User: The target is endoribonuclease YbeY from a candidate division TA06 bacterium.

Target sequence: MEIYVKGLPEKCGVKPGDVKQIARHVLTKEEVDCELAVIFVDDAAMSDLNHQYTKREGTTDVLAFSAREGKDSEYSGHVLGDVFVSLDRAREQAKELGHSFRRELLFLVLHGLLHLLGYDHKSMPKKIERLEKELAILPIRNKSRSRRKM

Starting binder: MPEFLKFVARYPLYLITSFQANRIGREAKKKGQLEEFFEFAEKVIKEKEEKGLLEDAEEVRKVVEKFKQ

Modelled complex:
């Protein structure tokens, strides 16, 4: 498996290795050997992506572009897809939710990866909760009771 | 449009990374369509340069050079 990471700012509390560790853990659990990219962008770039892909105006926090949609994708079965994460939306959401920027970035990475793997919104919260417990690099200190132990 | 470009056509050109360019170059080489890849990559490089993304443009340029040998 090959995991590409681009666009992390220097002093954001997250290193490319942290993102790669999350992705490797998830892919290993799902028994998937693939290529994927996680790309961090600003709101201007995310707004461009969102407009071009979804025809929606404005920005969003994460977009996942699955290469496995459709039977005969150009990348073959070994490419899972690409995840784009907005740094600006993550920063705003961390403030709103009262937890660290690191916590929010890694949550959005995990959320985008599960979208690439085809998880729907009904199953995703429980899956994220389990994965957060297994991943030592996610901050447990941001103790939303719904996310830590229900 | 060549089939191997349809996945990335969903992205604005300036956001195409060197990693994606390398994926595209591999597929183009398998299909004997490297000329189409070079034309596409040139557009990507130009748009990155126009946005001042000079380091990103250089990364894509290095991928292109790899496939020209």
């Amino acid at each position: 498996m090959e995991i590409y990471v681009k666009g992390l700012p220097e002093k954001c509390g997250v290193k490319p290795g942290d993102v790669k560790q999350i992705a490797r853990h998830v892919l290993t659990k799902e028994e998937v050997d693939c290529e994927l990219a996680v790309i961090f962008v600003d709101d201007a770039a995310m707004s461009d992506l969102n407009h071009q892909y979804t025809k929606r105006e404005g920005t969003t926090d994460v977009l996942a572009f699955s290469a496995r949609e459709g039977k005969d994708s150009e990348y073959s079965g070994h490419v899972l897809g690409d995840v784009f994460v907005s740094l600006d939306r993550a920063r705003e959401q961390a403030k709103e939710l009262g937890h660290s920027f690191r916590r929010e970035l890694l949550f959005l990475v995990l959320h985008g990866l599960l979208h690439l793997l085809g998880y729907d919104h009904k199953s995703m919260p429980k899956k994220i909760e389990r994965l957060e417990k297994e991943l030592a690099i996610l901050p447990i200190r941001n103790k939303s009771r719904s996310r830590r132990k229900m | 449009m060549p089939e191997f470009l349809k996945f990335v056509a969903r992205y604005p050109l300036y956001l195409i990374t060197s990693f994606q360019a390398n994926r595209i170059g591999r597929e183009a080489k398998k299909k004997g369509q490297l000329e189409e890849f070079f034309e596409f990559a040139e557009k990507v490089i130009k748009e990155k340069e126009e946005k001042g993304l000079l380091e990103d443009a250089e990364e894509v340029r290095k991928v292109v050079e790899k496939f020209k040998q």

All structures and binding changes here are computed predictions, not measurements.

In the binder's loop, P12 rests against target D48, L49 and Q52, and L15 against A45 and L49. How would P12A with L15V change the interaction?

Advisor: It is predicted to weaken it greatly, so the starting binder remains the reference. A12 only grazes the proline's partners, V15 keeps just L49, and binder Y11 loses a backbone hydrogen bond to target Q52. Smaller side chains probably cover this target helix less well, though this design cannot separate the edits.

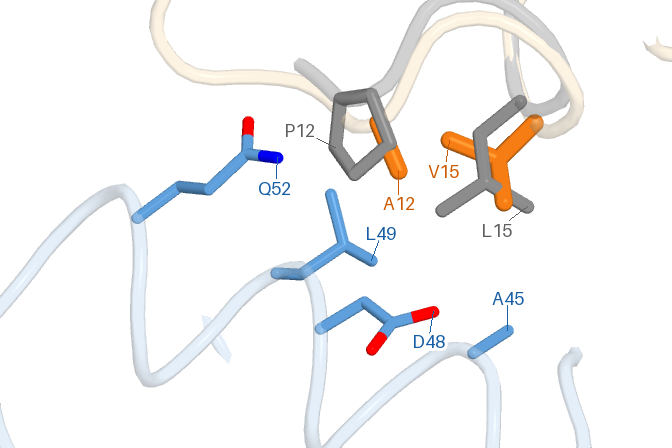
P12A and L15V beside target A45, D48, L49 and Q52, with old side chains gray, new ones orange and target residues blue. These views use one predicted model apiece and draw its polar contacts as dashes; the discussion ignores those that don't recur across predictions.

User: F40, in the binder's third helix, has no steady target contact. Would F40Y compromise the binder's hold?

Advisor: Unlikely; the hold is predicted to tighten, and F40Y joins the reference. Y40 makes no steady target contact either. Binder F7 gains packing against target S66, but the contacts do not clearly explain the improvement.

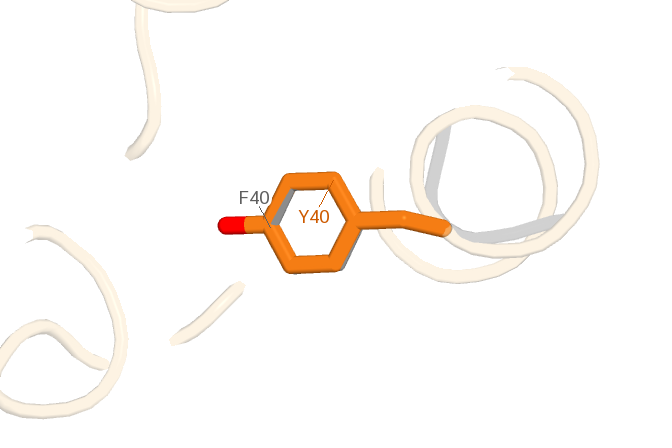
F40Y, with no target residue near enough to be drawn.

User: Y14, in the binder's loop, hydrogen-bonds to target D48. What's the likely effect of Y14L?

Advisor: A large loss in predicted binding, so Y14 stays. Leucine finds no lasting partner, and binder A9 loses its backbone hydrogen bond to target Q52. Being shorter and lacking a hydroxyl, leucine cannot bond to D48, which probably loosens the loop.

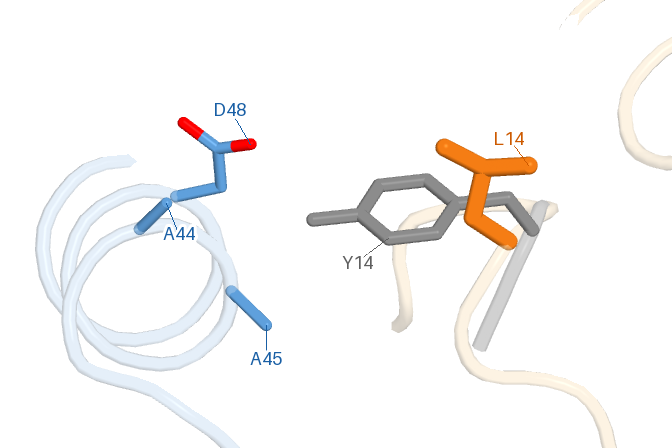
Y14L near target A44, A45 and D48.

User: Q20, in the binder's second helix, hydrogen-bonds to target D82. After Q20H, does the binder bind more or less avidly?

Advisor: More avidly, by the prediction, and Q20H is carried forward. H20 keeps the hydrogen bond and also presses against D82, although binder T17 loses contact with target I39. The ring plausibly offers a more rigid donor with a broader packing surface.

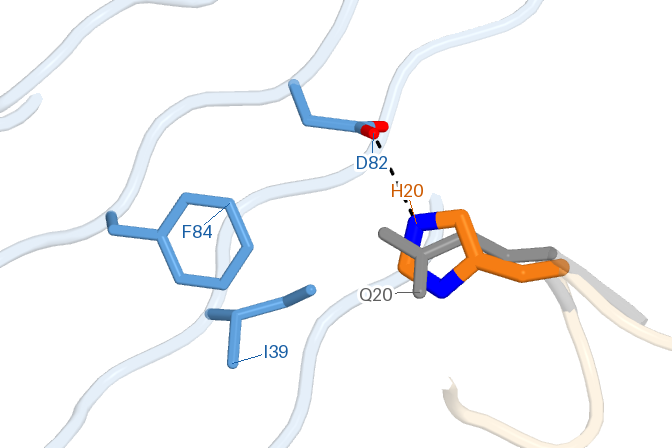
Q20H beside target I39, D82 and F84.

User: Y11, in the binder's loop, nestles among target L49, F65, D82 and F84 and hydrogen-bonds to D82. Does Y11F weaken or strengthen the association?

Advisor: It sharply weakens the predicted association and is dropped. F11 still touches F65, D82 and F84, but the hydrogen bond and L49 contact disappear, as does the salt bridge from binder R23 to D82. Only a hydroxyl is removed, which suggests that covering this carboxylate without bonding to it is costly.

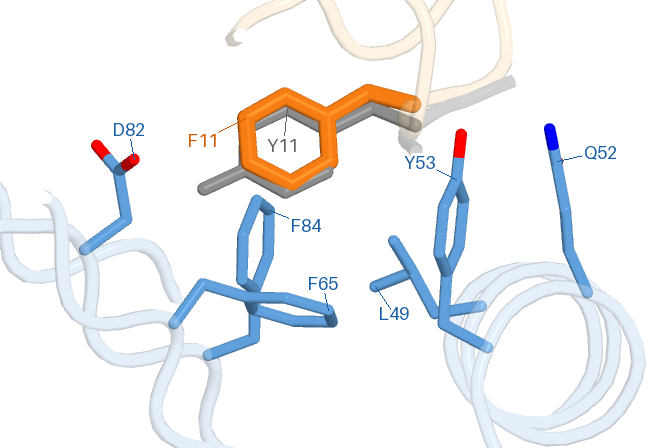
Y11F among target L49, Q52, Y53, F65, D82 and F84.

User: Back at binder Y14, the hydrogen-bond partner of target D48, would Y14V bind better or worse than the reference?

Advisor: Worse, as modelled, so the reference stands. V14 has no stable target contact, binder A9 and R10 lose their backbone hydrogen bonds to target Q52, and binder P12 comes off D48. As with leucine, losing the bond to D48 seems to unsettle neighboring residues.

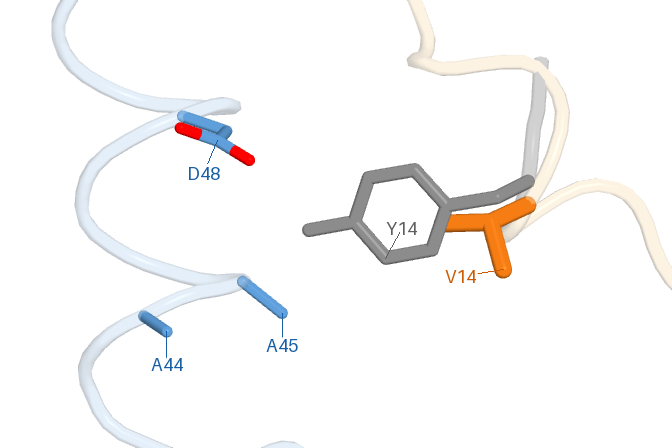
Y14V near target A44, A45 and D48.

User: Binder Y11 bonds to target D82 amid L49, F65 and F84, while T17, in the same binder loop, touches target Y4 and K6. How would Y11N with T17V change the interaction?

Advisor: It is expected to weaken it severely, and neither edit is kept. The binder cannot be placed reliably on the target, so its new contacts are unknown. Given Y11F, losing the tyrosine is a plausible cause, but T17V may contribute.

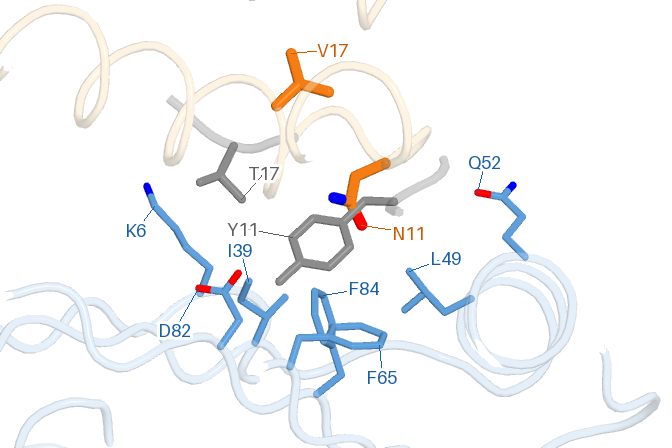
Y11N and T17V with target K6, I39, L49, Q52, F65, D82 and F84.

User: K31, in the binder's second helix, makes no lasting target contact. Would K31R compromise the hold?

Advisor: Unlikely; the predicted hold stays about the same, and the reference keeps K31. R31 reaches target Y75, but this contact from a long, flexible side chain apparently adds little.

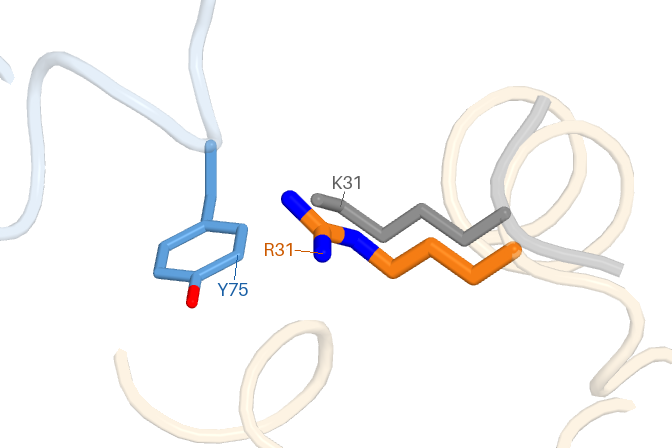
K31R beside target Y75.

User: E3, in the binder's first helix, has no steady target partner, while binder R23 forms salt bridges with target E35 and D82 and touches V79. What's the likely effect of E3A with R23Q?

Advisor: A gain in predicted binding, and both edits enter the reference. A3 lies against target E74 and Y75, while Q23 hydrogen-bonds to E35 and still touches V79. Binder F4 now meets target Y75 and V79, and binder K6 forms a salt bridge with E74. Removing a negative charge near E74 may let the first helix settle closer, but neither edit can be credited alone.

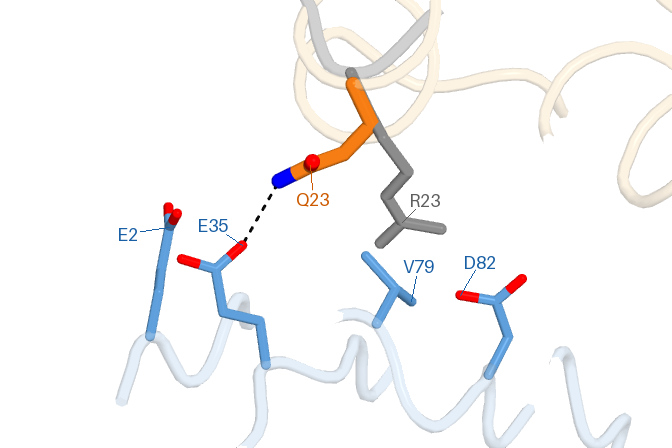
R23Q with target E2, E35, V79 and D82.

User: F7, in the binder's first helix, lies on target F65, S66 and A67. Does F7Y weaken or strengthen the association?

Advisor: It does neither in the prediction, so F7 stays. Y7 retains that packing and adds hydrogen bonds to the target backbone at F65 and D82 and to the D82 side chain. These may only repay the cost of taking the hydroxyl out of water.

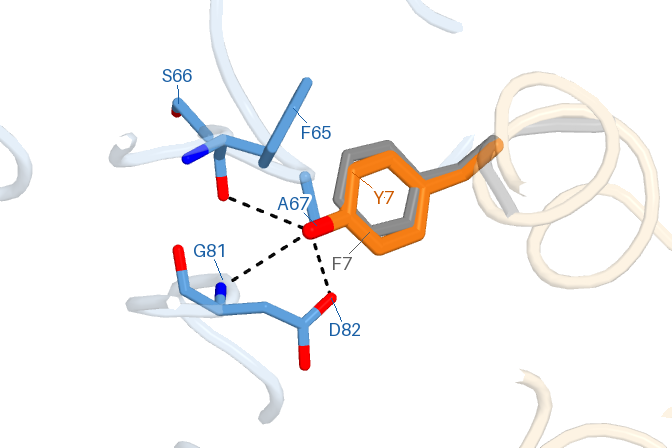
F7Y against target F65, S66, A67, G81 and D82.

User: F19, in the binder's second helix, spans target E2, Y4, E35, L36, A37 and V79. Would F19L bind better or worse than the reference?

Advisor: Far worse, as computed, so it is discarded. Of those partners, L19 reaches only Y4. Leucine is hydrophobic too, but this patch across the target's strands seems to need the breadth of a flat ring.

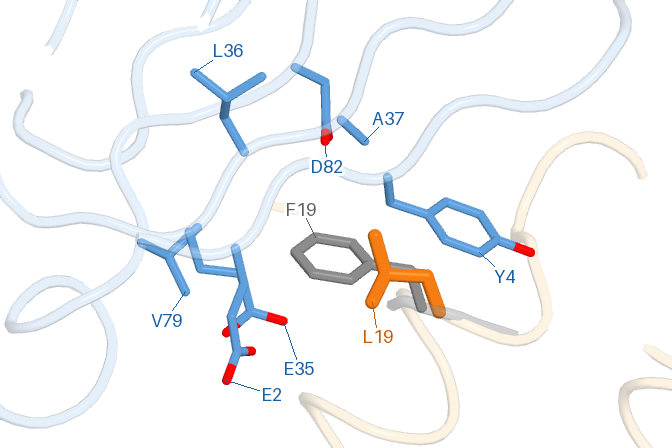
F19L with target E2, Y4, E35, L36, A37, V79 and D82.

User: Binder Q23 hydrogen-bonds to target E35 and touches V79. How would Q23G change the interaction?

Advisor: It is predicted to leave it much the same, and the reference keeps Q23. Glycine loses both contacts, which suggests they contribute little. The earlier paired gain may therefore owe more to E3A, or to removing arginine, than to glutamine itself.

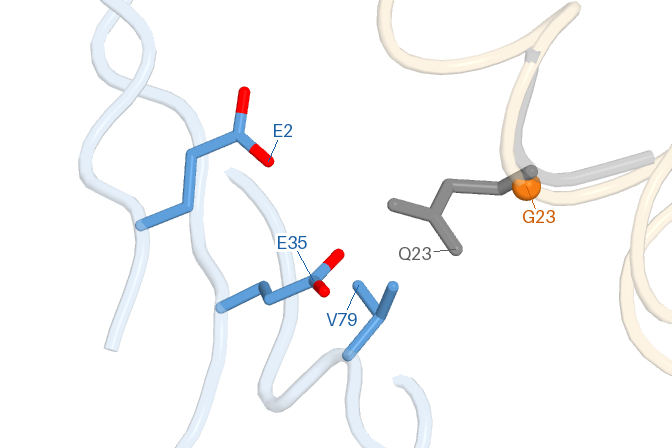
Q23G near target E2, E35 and V79.

User: E59, in the binder's fourth helix, forms a salt bridge with the target's K6. Would E59M compromise the hold?

Advisor: Yes, the modelled hold weakens, so E59 stays. Methionine makes no stable target contact, and binder T17 and F19 lose touch with target I39 and E35, respectively. The charge pair probably helps secure this side of the interface, even with binder D56 pairing with the same lysine.

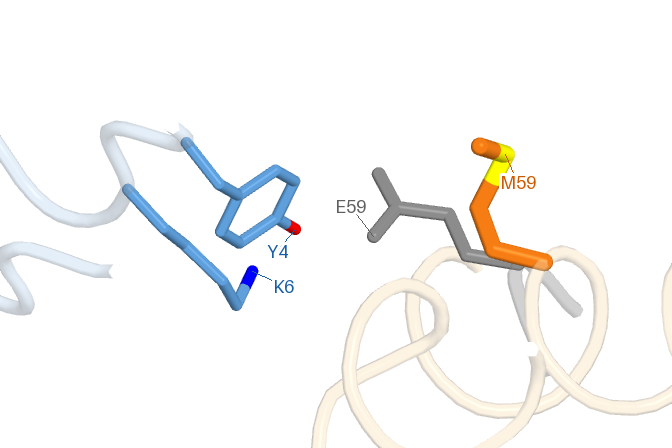
E59M near target Y4 and K6.

User: Binder Y11 sits against target L49, F65, D82 and F84, with its hydroxyl bonded to D82. What's the likely effect of Y11W?

Advisor: A large predicted loss, leaving the reference unchanged. W11 touches the same residues but makes no hydrogen bond to D82, and binder A3 and K6 lose their target contacts. As with phenylalanine, aromatic packing seems unable to replace that bond, and the extra bulk may also displace the first helix.

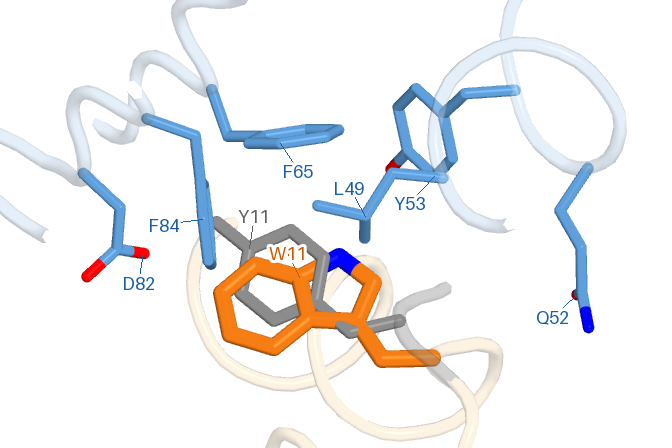
Y11W among target L49, Q52, Y53, F65, D82 and F84.

User: Binder L15 now touches target L49. After L15V alone, does the binder bind more or less avidly?

Advisor: Apparently neither; predicted binding looks unchanged, and L15 stays. V15 contacts target F84 instead, so either aliphatic side chain seems to serve. This points to P12A as the likelier cause of the loss when the two come together, although the reference has since changed.

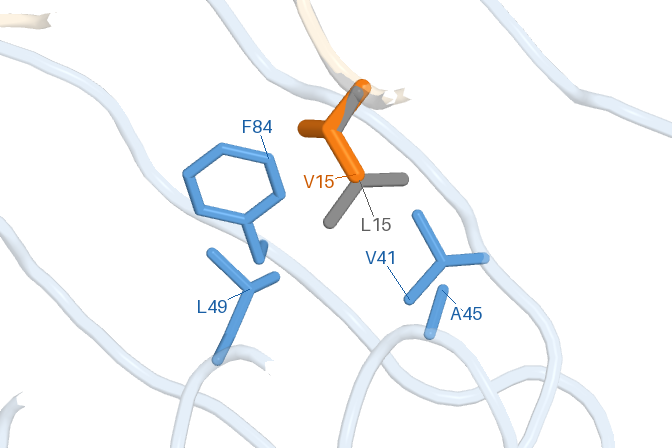
L15V with target V41, A45, L49 and F84.

User: Binder F7 covers target F65, S66 and A67. Does F7M weaken or strengthen the association?

Advisor: It weakens the computed association and is not kept. M7 holds only F65, while binder A3 loses target E74 and Y75, and binder F4 trades Y75 for A67. Since tyrosine is tolerated here, an aromatic ring probably helps seat the first helix.

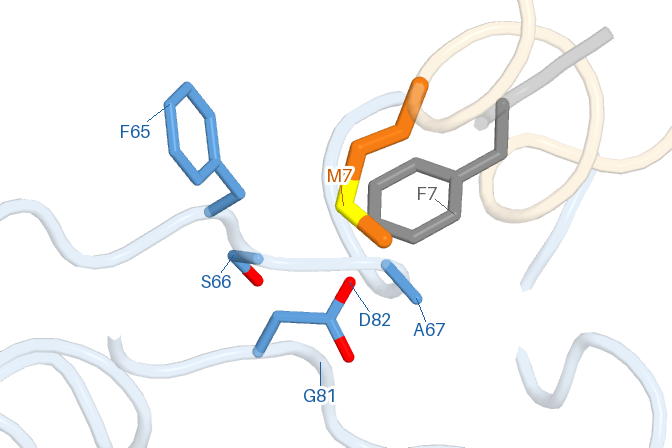
F7M against target F65, S66, A67, G81 and D82.

User: The binder's K6 forms a salt bridge with target E74, and binder Y14 touches target A45 and hydrogen-bonds to D48. Would K6D with Y14F bind better or worse than the reference?

Advisor: Far worse, by the prediction, and both edits are dropped. D6 has no steady target partner, F14 keeps A45 but loses the bond to D48, and binder A3 leaves target E74 and Y75. Repulsion between D6 and E74 and the missing hydroxyl could both matter, and this design cannot tell them apart.

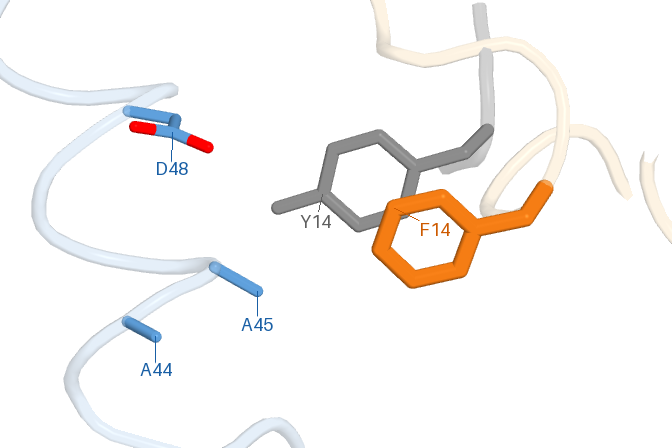
Y14F near target A44, A45 and D48.

User: Which design comes out best overall?

Advisor: The one carrying E3A, Q20H, R23Q and F40Y. It is predicted to bind far better than the start, and its interface is modelled with confidence.

Final binder: MPAFLKFVARYPLYLITSFHANQIGREAKKKGQLEEFFEYAEKVIKEKEEKGLLEDAEEVRKVVEKFKQ

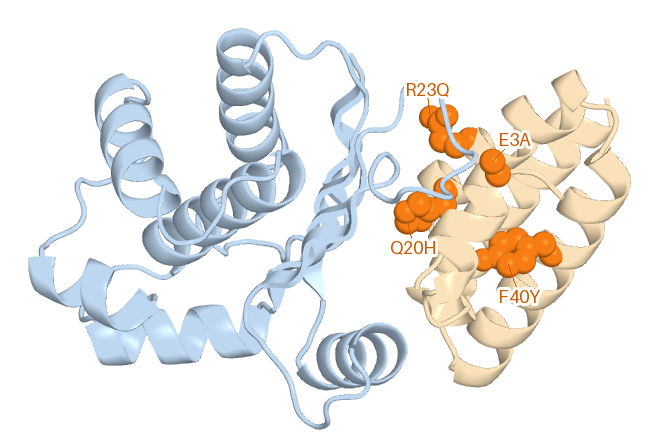
The whole final complex, with the target pale blue, the binder pale orange and side chains that differ from the start as orange spheres.

User: What does this target want from a binder?

Advisor: The predictions favor a binder loop with tyrosines that hydrogen-bond to the target's aspartates: Y11 to D82, amid L49, F65 and F84, and Y14 to D48. Between the tyrosines, proline at binder position 12 probably matters too, while position 15 accepts leucine or valine.

In the binder's helices, they favor phenylalanine at 19 across the target's strands, phenylalanine or tyrosine at 7 over target F65, histidine over glutamine at 20 beside target D82, and an acidic side chain at 59 facing target K6. Binder A3 and Q23 are favored as a pair, though 23 also tolerates glycine, and Y40 helps for reasons the contacts leave unclear.

The predictions argue against replacing either loop tyrosine, exchanging the rings at binder positions 7 and 19 for nonaromatic side chains, removing the charge at 59 and, more tentatively, placing acidic residues near target E74. Extra contacts alone, as with K31R and F7Y, need not improve predicted binding; preserving the aromatic packing and the hydrogen bonds to target D48 and D82 comes first.